# Reading an antibody interface, swap by swap

An aspartate flanked by two arginines is the landmark of this site on a phenylacetic acid degradation-like protein from Actinomycetota. Our binder is an antibody Fv, made of a VH and a VL domain. Every structure and outcome here comes from computer prediction, with no laboratory measurement behind it.

Target sequence: MLSEPPAATGDGVHILNQLGYRDLVEDDERLVMEMDNRPDLTNVRGALQGGLLATLIDIAAGRLAGRHVGPGQDVTTADMTVHFLAPVVVGPARAEATILRAGRRLIVTSVDVTDVGRDRLAARSTLSFAVLDPR

Starting design: VH: EVQLVESGGGLVQPGGSLRLSCAASGFDSDNGFTHWVRQAPGKGLEWVARILAFTDSKNYADSVKGRFTISADTSKNTAYLQMNSLRAEDTAVYYCARNGHHDENQLSLYWGQGTLVTVSS VL: DIQMTQSPSSLSASVGDRVTITCRASQDIGSNVAWYQQKPGKAPKLLIYSASNLSSGVPSRFSGSGSGTDFTLTISSLQPEDFATYYCQQKFSYASTFGQGTKVEIK

The two are predicted to dock like this:
Amino acid sequence: MLSEPPAATGDGVHILNQLGYRDLVEDDERLVMEMDNRPDLTNVRGALQGGLLATLIDIAAGRLAGRHVGPGQDVTTADMTVHFLAPVVVGPARAEATILRAGRRLIVTSVDVTDVGRDRLAARSTLSFAVLDPR
Amino acid sequence: EVQLVESGGGLVQPGGSLRLSCAASGFDSDNGFTHWVRQAPGKGLEWVARILAFTDSKNYADSVKGRFTISADTSKNTAYLQMNSLRAEDTAVYYCARNGHHDENQLSLYWGQGTLVTVSS
Amino acid sequence: DIQMTQSPSSLSASVGDRVTITCRASQDIGSNVAWYQQKPGKAPKLLIYSASNLSSGVPSRFSGSGSGTDFTLTISSLQPEDFATYYCQQKFSYASTFGQGTKVEIK
Repeated sequence: MLSEPPAATGDGVHILNQLGYRDLVEDDERLVMEMDNRPDLTNVRGALQGGLLATLIDIAAGRLAGRHVGPGQDVTTADMTVHFLAPVVVGPARAEATILRAGRRLIVTSVDVTDVGRDRLAARSTLSFAVLDPR
Repeated sequence: EVQLVESGGGLVQPGGSLRLSCAASGFDSDNGFTHWVRQAPGKGLEWVARILAFTDSKNYADSVKGRFTISADTSKNTAYLQMNSLRAEDTAVYYCARNGHHDENQLSLYWGQGTLVTVSS
Repeated sequence: DIQMTQSPSSLSASVGDRVTITCRASQDIGSNVAWYQQKPGKAPKLLIYSASNLSSGVPSRFSGSGSGTDFTLTISSLQPEDFATYYCQQKFSYASTFGQGTKVEIK
């Protein structure tokens, strides 16, 4: 996934912008984002959909990884492993991304997701990003 | 039965050090945060620090950054607060608090009884 | 840091009264608010989490509402055991600041 948010689609509203995520912290070492546990984002048991958690994870990690490339370079997601440890049933889901390694051609990140209302770790993940040269 | 017990409080001179312990028993999950919260005499509550022992993720209040260190020993079910360079304004009752249950429908937060730290000449 | 301003600082009420305590955050914090009860010489007790959810074992006369910057704790019919100090706490940032407290006293 590229580090910049995608442009809006044909109706002027991109689906990622509709998820209602928000930034809390962003620096060179970590990035923290949240997504509310809205009823339209949950499964039948009231837990936030796992795929949407993975989307939040990828956005947070990709933006952080993008801070570690040179001018004109970008990143794309090479792989993602997510371990779902507990459901997010109260929320918000808070993703905290950190750098594990920022190499010249490969950036590895870790992302933990907390159910803030439950004060519990909900997911733990590792992502790698390939560094793309300018076109 | 769920219980948190703080220990390690006492009287110390400014510039001194103390280590507080928060011994946990009866908890059925290690993926929750342990917090330290303090209360100066006659004052309100002040959050101090938190740790998630499973990941060793830690955060501190600005008033204690660089002087206090939170840690955990999962083999002893114990969290610690190492307090260095103590100041008179650190005088307080120190509580630990932790989410203790897998009751997914209701949050239960448990607090210890507190341990008094007095920083005085 | 996010400031939490509680109102009132104290109030006097009788058993059976409806009591309302408010808390204002210095920025939008969504629903990231908890409410606590504390009696003298005792540890705080969690009443409400995530602005409106009742903690385990807390009587239903307690309720919470609000989102964004303005939050309310309500006790629908005050009981003798409810005379205490109440705190709100934001959990939006890592520096999880508390309000200054509201002391509820017997009239």

Numbering runs sequentially along each chain, not by an antibody scheme, and binder residues are labelled VH or VL. The landmark is target R118, D119 and R120, followed by L121. VH faces this stretch, while VL lies over target L24, V90, R94 and E96. Each round modifies the best design so far, the incumbent.

## Round 1: VH L107F and VL Y49W

VH L107, in CDR-H3, rests against target R118, and the framework residue VL Y49 against target V90. These two swaps modify the binder, and its predicted affinity falls. The model cannot place the variant with confidence. Both side chains grow, so crowding is plausible, but neither can be singled out.

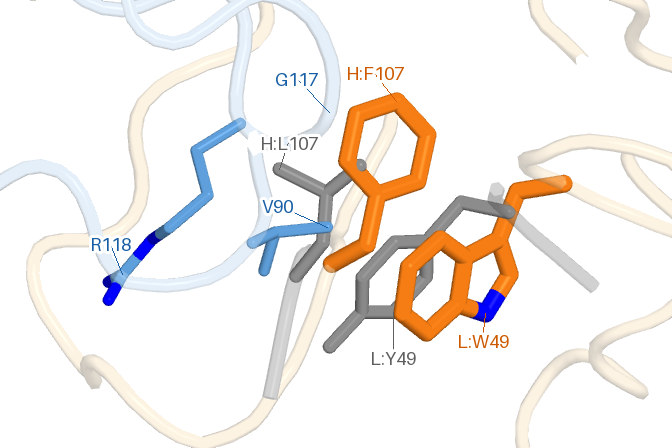
VH L107F and VL Y49W near target V90, G117 and R118, with old side chains gray, new ones orange and target residues blue. Throughout, dashed lines are the polar contacts of just the one model drawn; a bond that most other predictions lack is treated as absent in the text.

## Round 2: VL N32Q

VL N32, in CDR-L1, only grazes target E34, P92, R94 and V116. With glutamine here, predicted binding is up on the incumbent, and the swap is kept.

VL Q32 hydrogen-bonds to target E34 and R94 and lies against P92. An amide both donates and accepts hydrogen bonds, and the extra methylene probably brings it within reach of both charged partners. The gain comes despite VL K91 losing its backbone hydrogen bond to target R94.

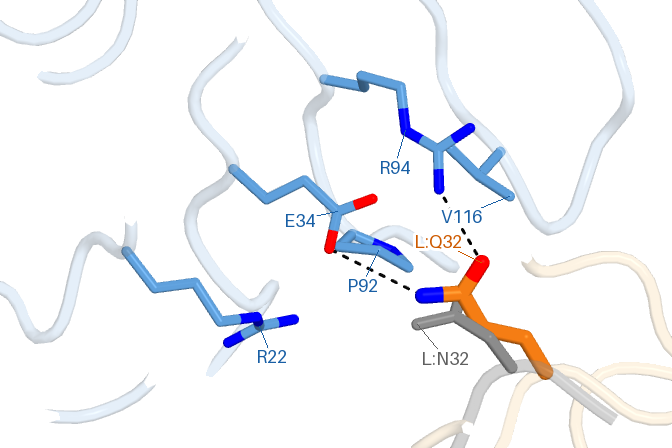
VL N32Q among target R22, E34, P92, R94 and V116.

## Round 3: VH F33L and VL Y94R

VH F33, in CDR-H1, covers target D119 and shares a backbone hydrogen bond with it. VL Y94, in CDR-L3, hydrogen-bonds to target E96. For this binder, the pair is predicted to hinder binding severely.

No reliable pose emerges. Arginine might seem a natural partner for E96, but target R30 and R94 are nearby and could repel it. Losing the VH ring could equally be responsible.

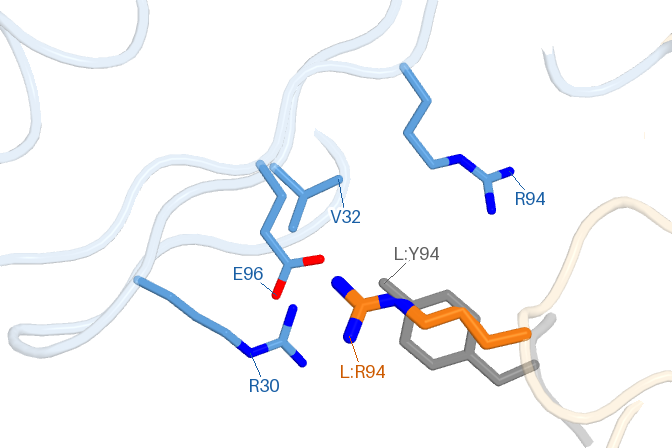
VL Y94R, laid onto the earlier design's pose, with target R30, V32, R94 and E96.

## Round 4: VH F33W and VL Q32S

VH F33 sits on target D119, while VL Q32 links target E34 and R94 and touches P92. With both swaps made, computed affinity falls steeply.

The pose is again too uncertain to read. Serine is probably too short to make glutamine's bonds, and tryptophan may not fit where phenylalanine does, but the effects cannot be separated.

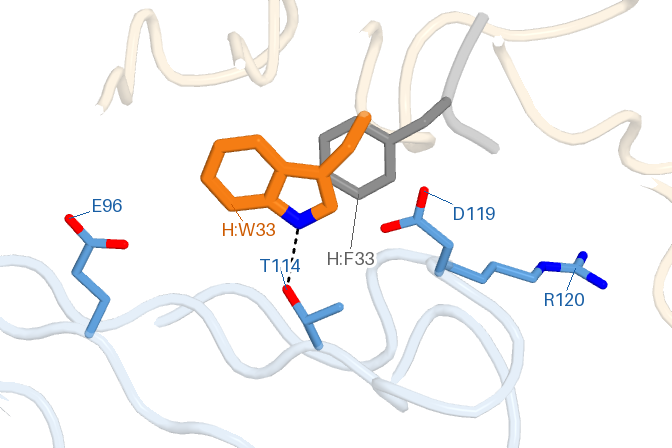
VH F33W beside target E96, T114, D119 and R120.

## Round 5: VH D103Y and VL Y49F

VH D103, in CDR-H3, hydrogen-bonds through its backbone to target R118, and VL Y49 leans on target V90. These swaps leave modelled binding down against the incumbent.

VL F49 keeps the V90 contact, but VH Y103 hardly reaches R118. VH G100 gains a backbone hydrogen bond to target R120, suggesting a shifted loop. Removing an acid near arginines may be the cost, though the missing VL hydroxyl could also matter.

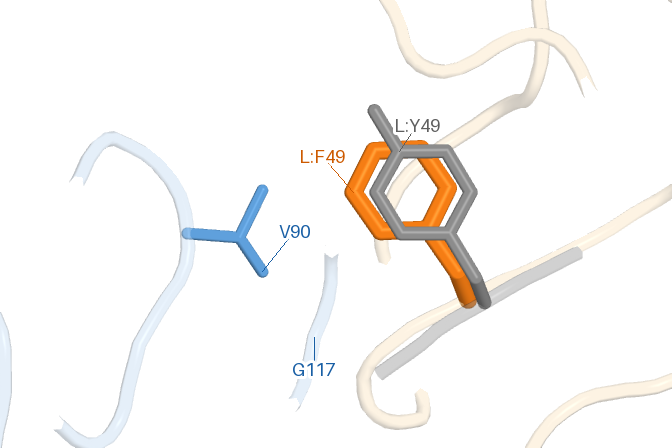
VL Y49F next to target V90 and G117.

## Round 6: VH D103E and VL Y49R

The same two residues change: VH D103, whose backbone meets target R118, and VL Y49, on target V90. This combination is expected to hinder binding greatly.

The variant has no dependable pose, even with an acid retained in VH. Arginine may be a poor substitute for a ring against valine, or the longer glutamate may unsettle CDR-H3.

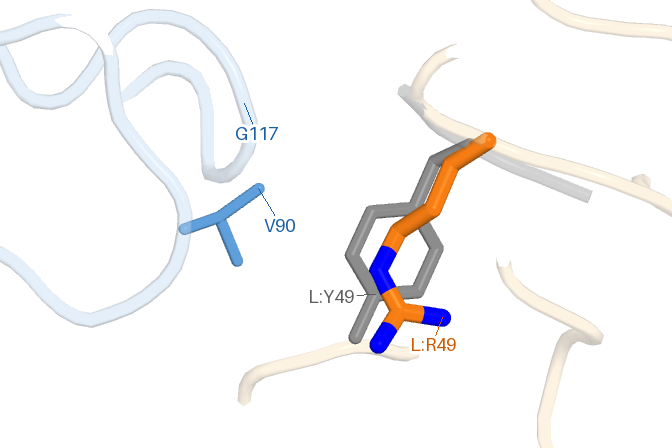
VL Y49R with target V90 and G117.

## Round 7: VH N99E

VH N99, in CDR-H3, hydrogen-bonds to the backbone of target R118. Glutamate takes its place, and predicted affinity holds steady, so the incumbent stays.

VH E99 forms salt bridges with target R118 and R120. Their benefit may be cancelled by the lost backbone bond and the cost of bringing an acid close to target D119. New contacts need not mean a better design.

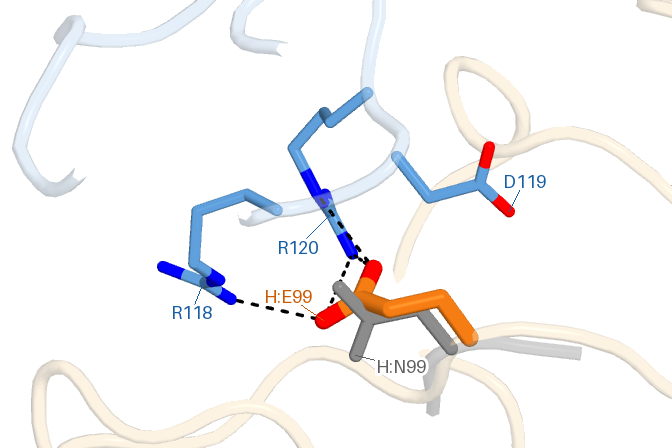
VH N99E facing target R118, D119 and R120.

## Round 8: VH N31L and VL G30N

VH N31, in CDR-H1, touches and hydrogen-bonds to target R120, and also bonds to the backbone of L121. VL G30, in CDR-L1, has no consistent target contact. With the two swaps, computed binding is up, and both carry forward.

VH L31 gives up the side-chain hydrogen bonds but keeps the backbone pairing with target L121, and nestles against L85 and L121. VL N30 reaches target R22 and D36 with hydrogen bonds. VH H35 stops packing against target D119. Leucine suits the greasy patch and asparagine the polar one, so either or both could explain the gain.

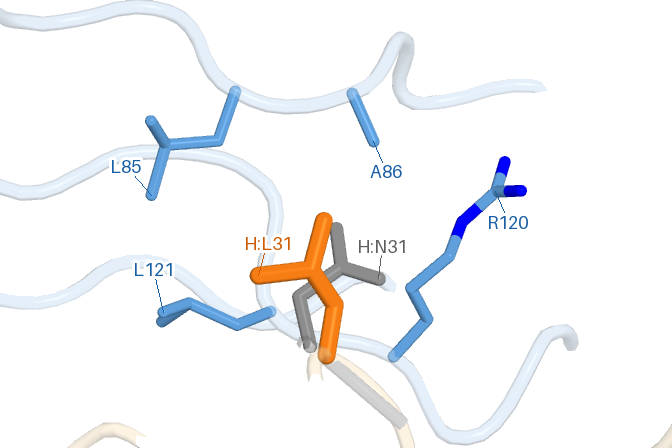
VH N31L among target L85, A86, R120 and L121.

## Round 9: VH H101D

In the incumbent, VH H101 of CDR-H3 makes no lasting contact with the target. For this binder, aspartate here is predicted to help binding, and it joins the incumbent.

VH D101 forms salt bridges with target R118 and R120, and VH G100 gains a backbone hydrogen bond to R118. VH E99 reached the same arginines without benefit. The likely difference is that this swap adds charge pairing without sacrificing an existing contact.

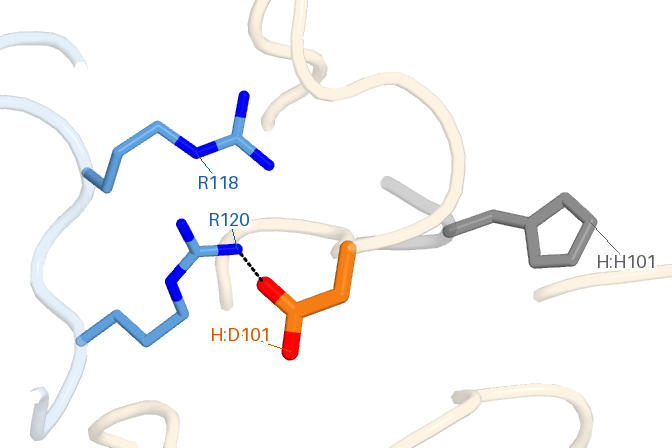
VH H101D with target R118 and R120, the old binder laid onto the new pose.

## Round 10: VH F33M and VL S50K

VH F33 lies on target D119, and VL S50, in CDR-L2, brushes target V90, G91 and G117. Through these swaps, the binder's expected affinity falls.

VH M33 retains both kinds of contact with D119, and VL K50 touches V90 and hydrogen-bonds to its backbone. A little packing is gained elsewhere, but VH N99 and D103 lose their hydrogen bonds to target R118. Either a floppier residue in place of the ring or a positive charge near R118 might disturb CDR-H3.

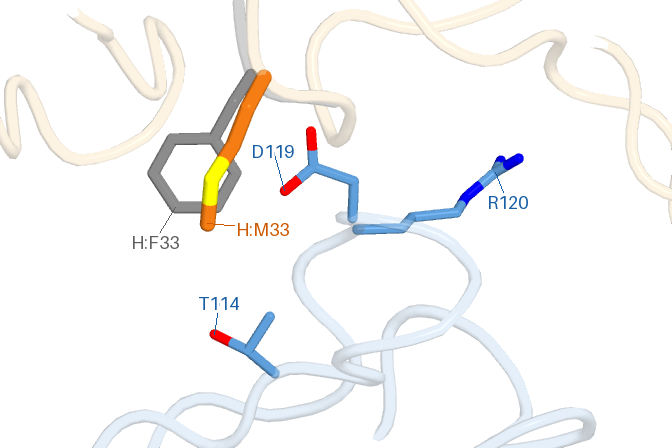
VH F33M near target T114, D119 and R120.

## Round 11: VH T55I and VH D101L

VH T55, in CDR-H2, rests on target R124, while VH D101 pairs with target R118 and R120. Swapping both puts predicted binding below the incumbent's.

VH I55 spreads across target D112, L121 and R124, but VH L101 finds no stable partner, and VH G100 and D103 lose their backbone bonds to R118. Given round 9, the missing salt bridges are the likelier cause. The isoleucine's own effect is unknown.

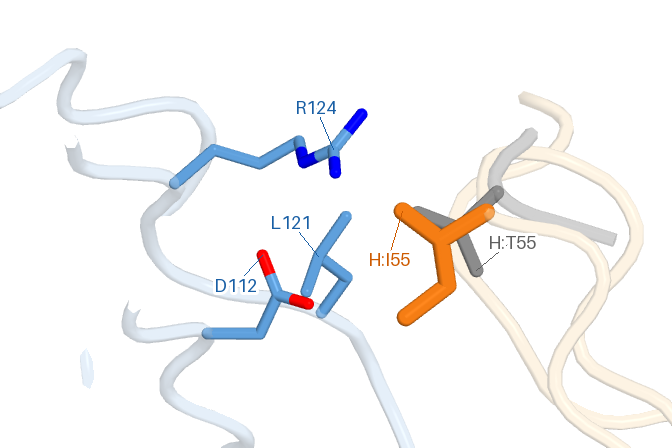
VH T55I against target D112, L121 and R124.

## Round 12: VH L52V

VH L52, in CDR-H2, presses against target L121. Valine here is modelled to hinder binding sharply.

One carbon shorter, VH V52 scarcely reaches L121. VH N99 also loses its bond to the backbone of target R118, while VH F33 picks up target T114. The position seems to need leucine's reach, both for hydrophobic packing and to hold neighbouring loops in place.

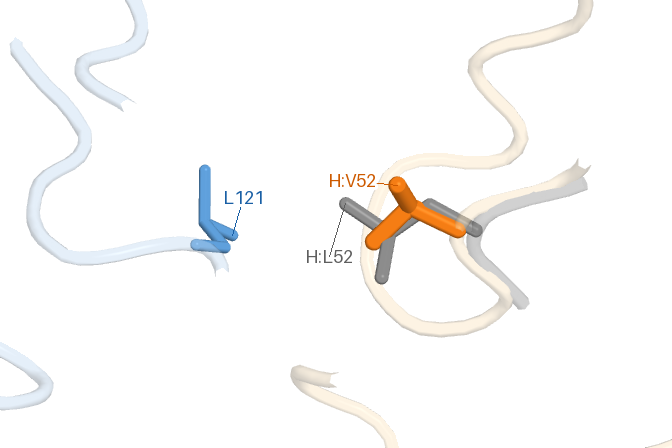
VH L52V beside target L121.

## Round 13: VH L107I

VH L107 lies against target R118. It becomes isoleucine, and computed affinity is about the same, leaving the incumbent in place.

VH I107 keeps that contact, and VH H35 regains its packing on target D119. An aliphatic side chain of the same size apparently serves equally well against the arginine.

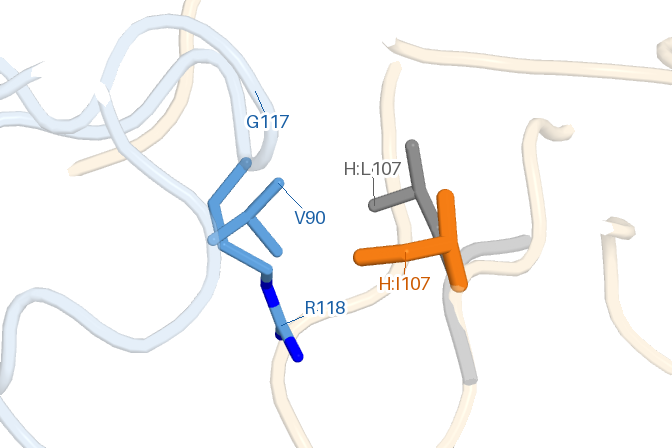
VH L107I with target V90, G117 and R118.

## Round 14: VH G32H and VH F54I

VH G32, in CDR-H1, just skims target D119 and R120. VH F54, in CDR-H2, spans target L85, L121 and R124. With these swaps, predicted binding is up on the incumbent, and both are adopted.

VH H32 now lies against R120, while VH I54 touches only L121. At target R118, VH E104 gains a backbone hydrogen bond as VH N99 and G100 lose theirs. Histidine may fill space that glycine left empty, but the contacts do not show which swap deserves the credit.

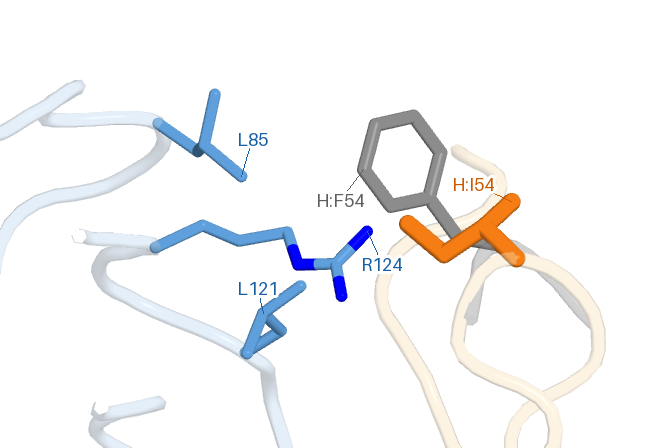
VH F54I near target L85, L121 and R124.

## Round 15: VH N99D

VH N99 now hydrogen-bonds to target D119. For this binder, aspartate in its place is expected to hinder binding.

VH D99 loses that bond and only grazes target R118. It probably suffers repulsion from D119 while lacking the length that let glutamate compensate by reaching both arginines.

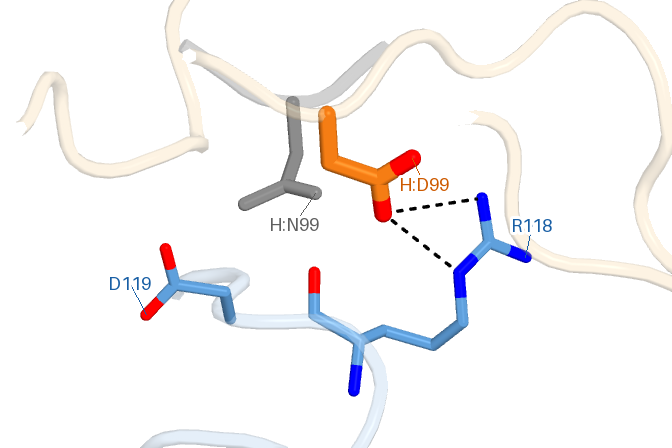
VH N99D facing target R118 and D119.

## Round 16: VH N99S

The swap again replaces VH N99, the hydrogen-bond partner of target D119. Modelled affinity holds steady, and the incumbent is retained.

VH S99 makes only glancing contact with target R118 and D119. The asparagine's bond therefore seems dispensable, which suggests that aspartate's trouble is its unpaired charge.

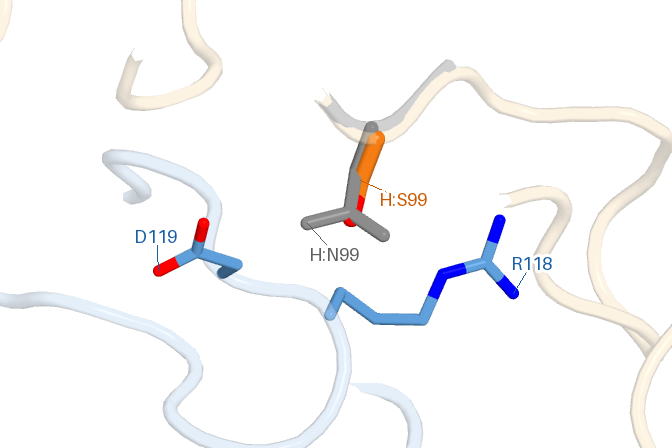
VH N99S next to target R118 and D119.

## Round 17: VH F33L

VH F33 covers target D119 and pairs with its backbone. With leucine as the sole change, predicted binding is far below the incumbent's.

VH L33 keeps both contacts, although VH I54 comes away from target L121. The local contacts do not explain so large a drop. Phenylalanine's particular size and shape may brace the surrounding loops, which would fit the predicted losses in every round that replaces it.

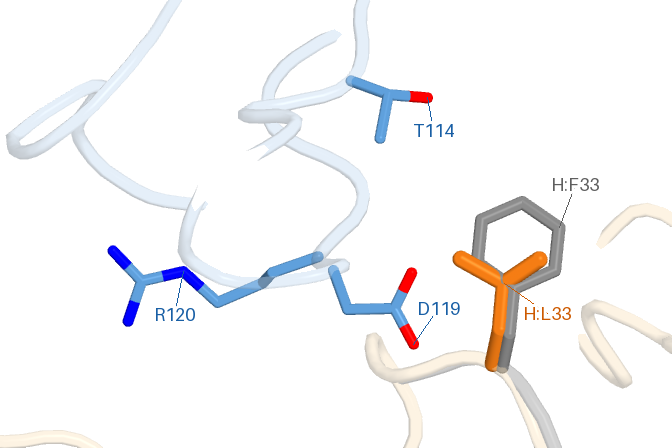
VH F33L among target T114, D119 and R120.

## What this target wants from a binder

The best design is the incumbent from round 14, carrying VH N31L, G32H, F54I and H101D with VL G30N and N32Q. Its interface is confidently modelled, and it is predicted to bind far better than the start.

Final design: VH: EVQLVESGGGLVQPGGSLRLSCAASGFDSDLHFTHWVRQAPGKGLEWVARILAITDSKNYADSVKGRFTISADTSKNTAYLQMNSLRAEDTAVYYCARNGDHDENQLSLYWGQGTLVTVSS VL: DIQMTQSPSSLSASVGDRVTITCRASQDINSQVAWYQQKPGKAPKLLIYSASNLSSGVPSRFSGSGSGTDFTLTISSLQPEDFATYYCQQKFSYASTFGQGTKVEIK

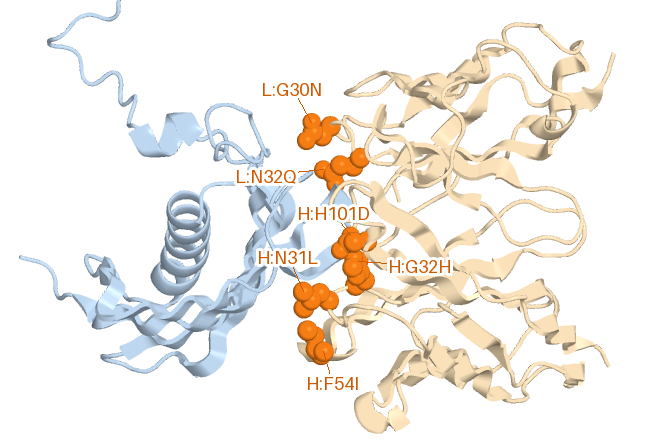
The final complex, with the target pale blue, the binder pale orange and side chains that differ from the start as orange spheres.

Around target R118, D119 and R120, the predictions favor aspartate at VH 101 to engage both arginines and phenylalanine at VH 33 over D119. VH 107 accepts leucine or isoleucine, and VH 99 tolerates asparagine, serine or glutamate. Against target L121, they favor hydrophobic side chains with enough reach, above all VH L52. VH L31, H32 and I54 belong to the favored design, though each arrives in a pair.

In VL, they favor glutamine at position 32 to span target E34 and R94, with N30 near target D36 as part of a paired gain. VL Y49, VL Y94 and VH D103 are sensible to keep, although they are never changed alone.

The predictions argue against shortening VH L52, replacing VH F33, removing the charge of VH D101 or placing aspartate at VH 99, beside the target's own D119.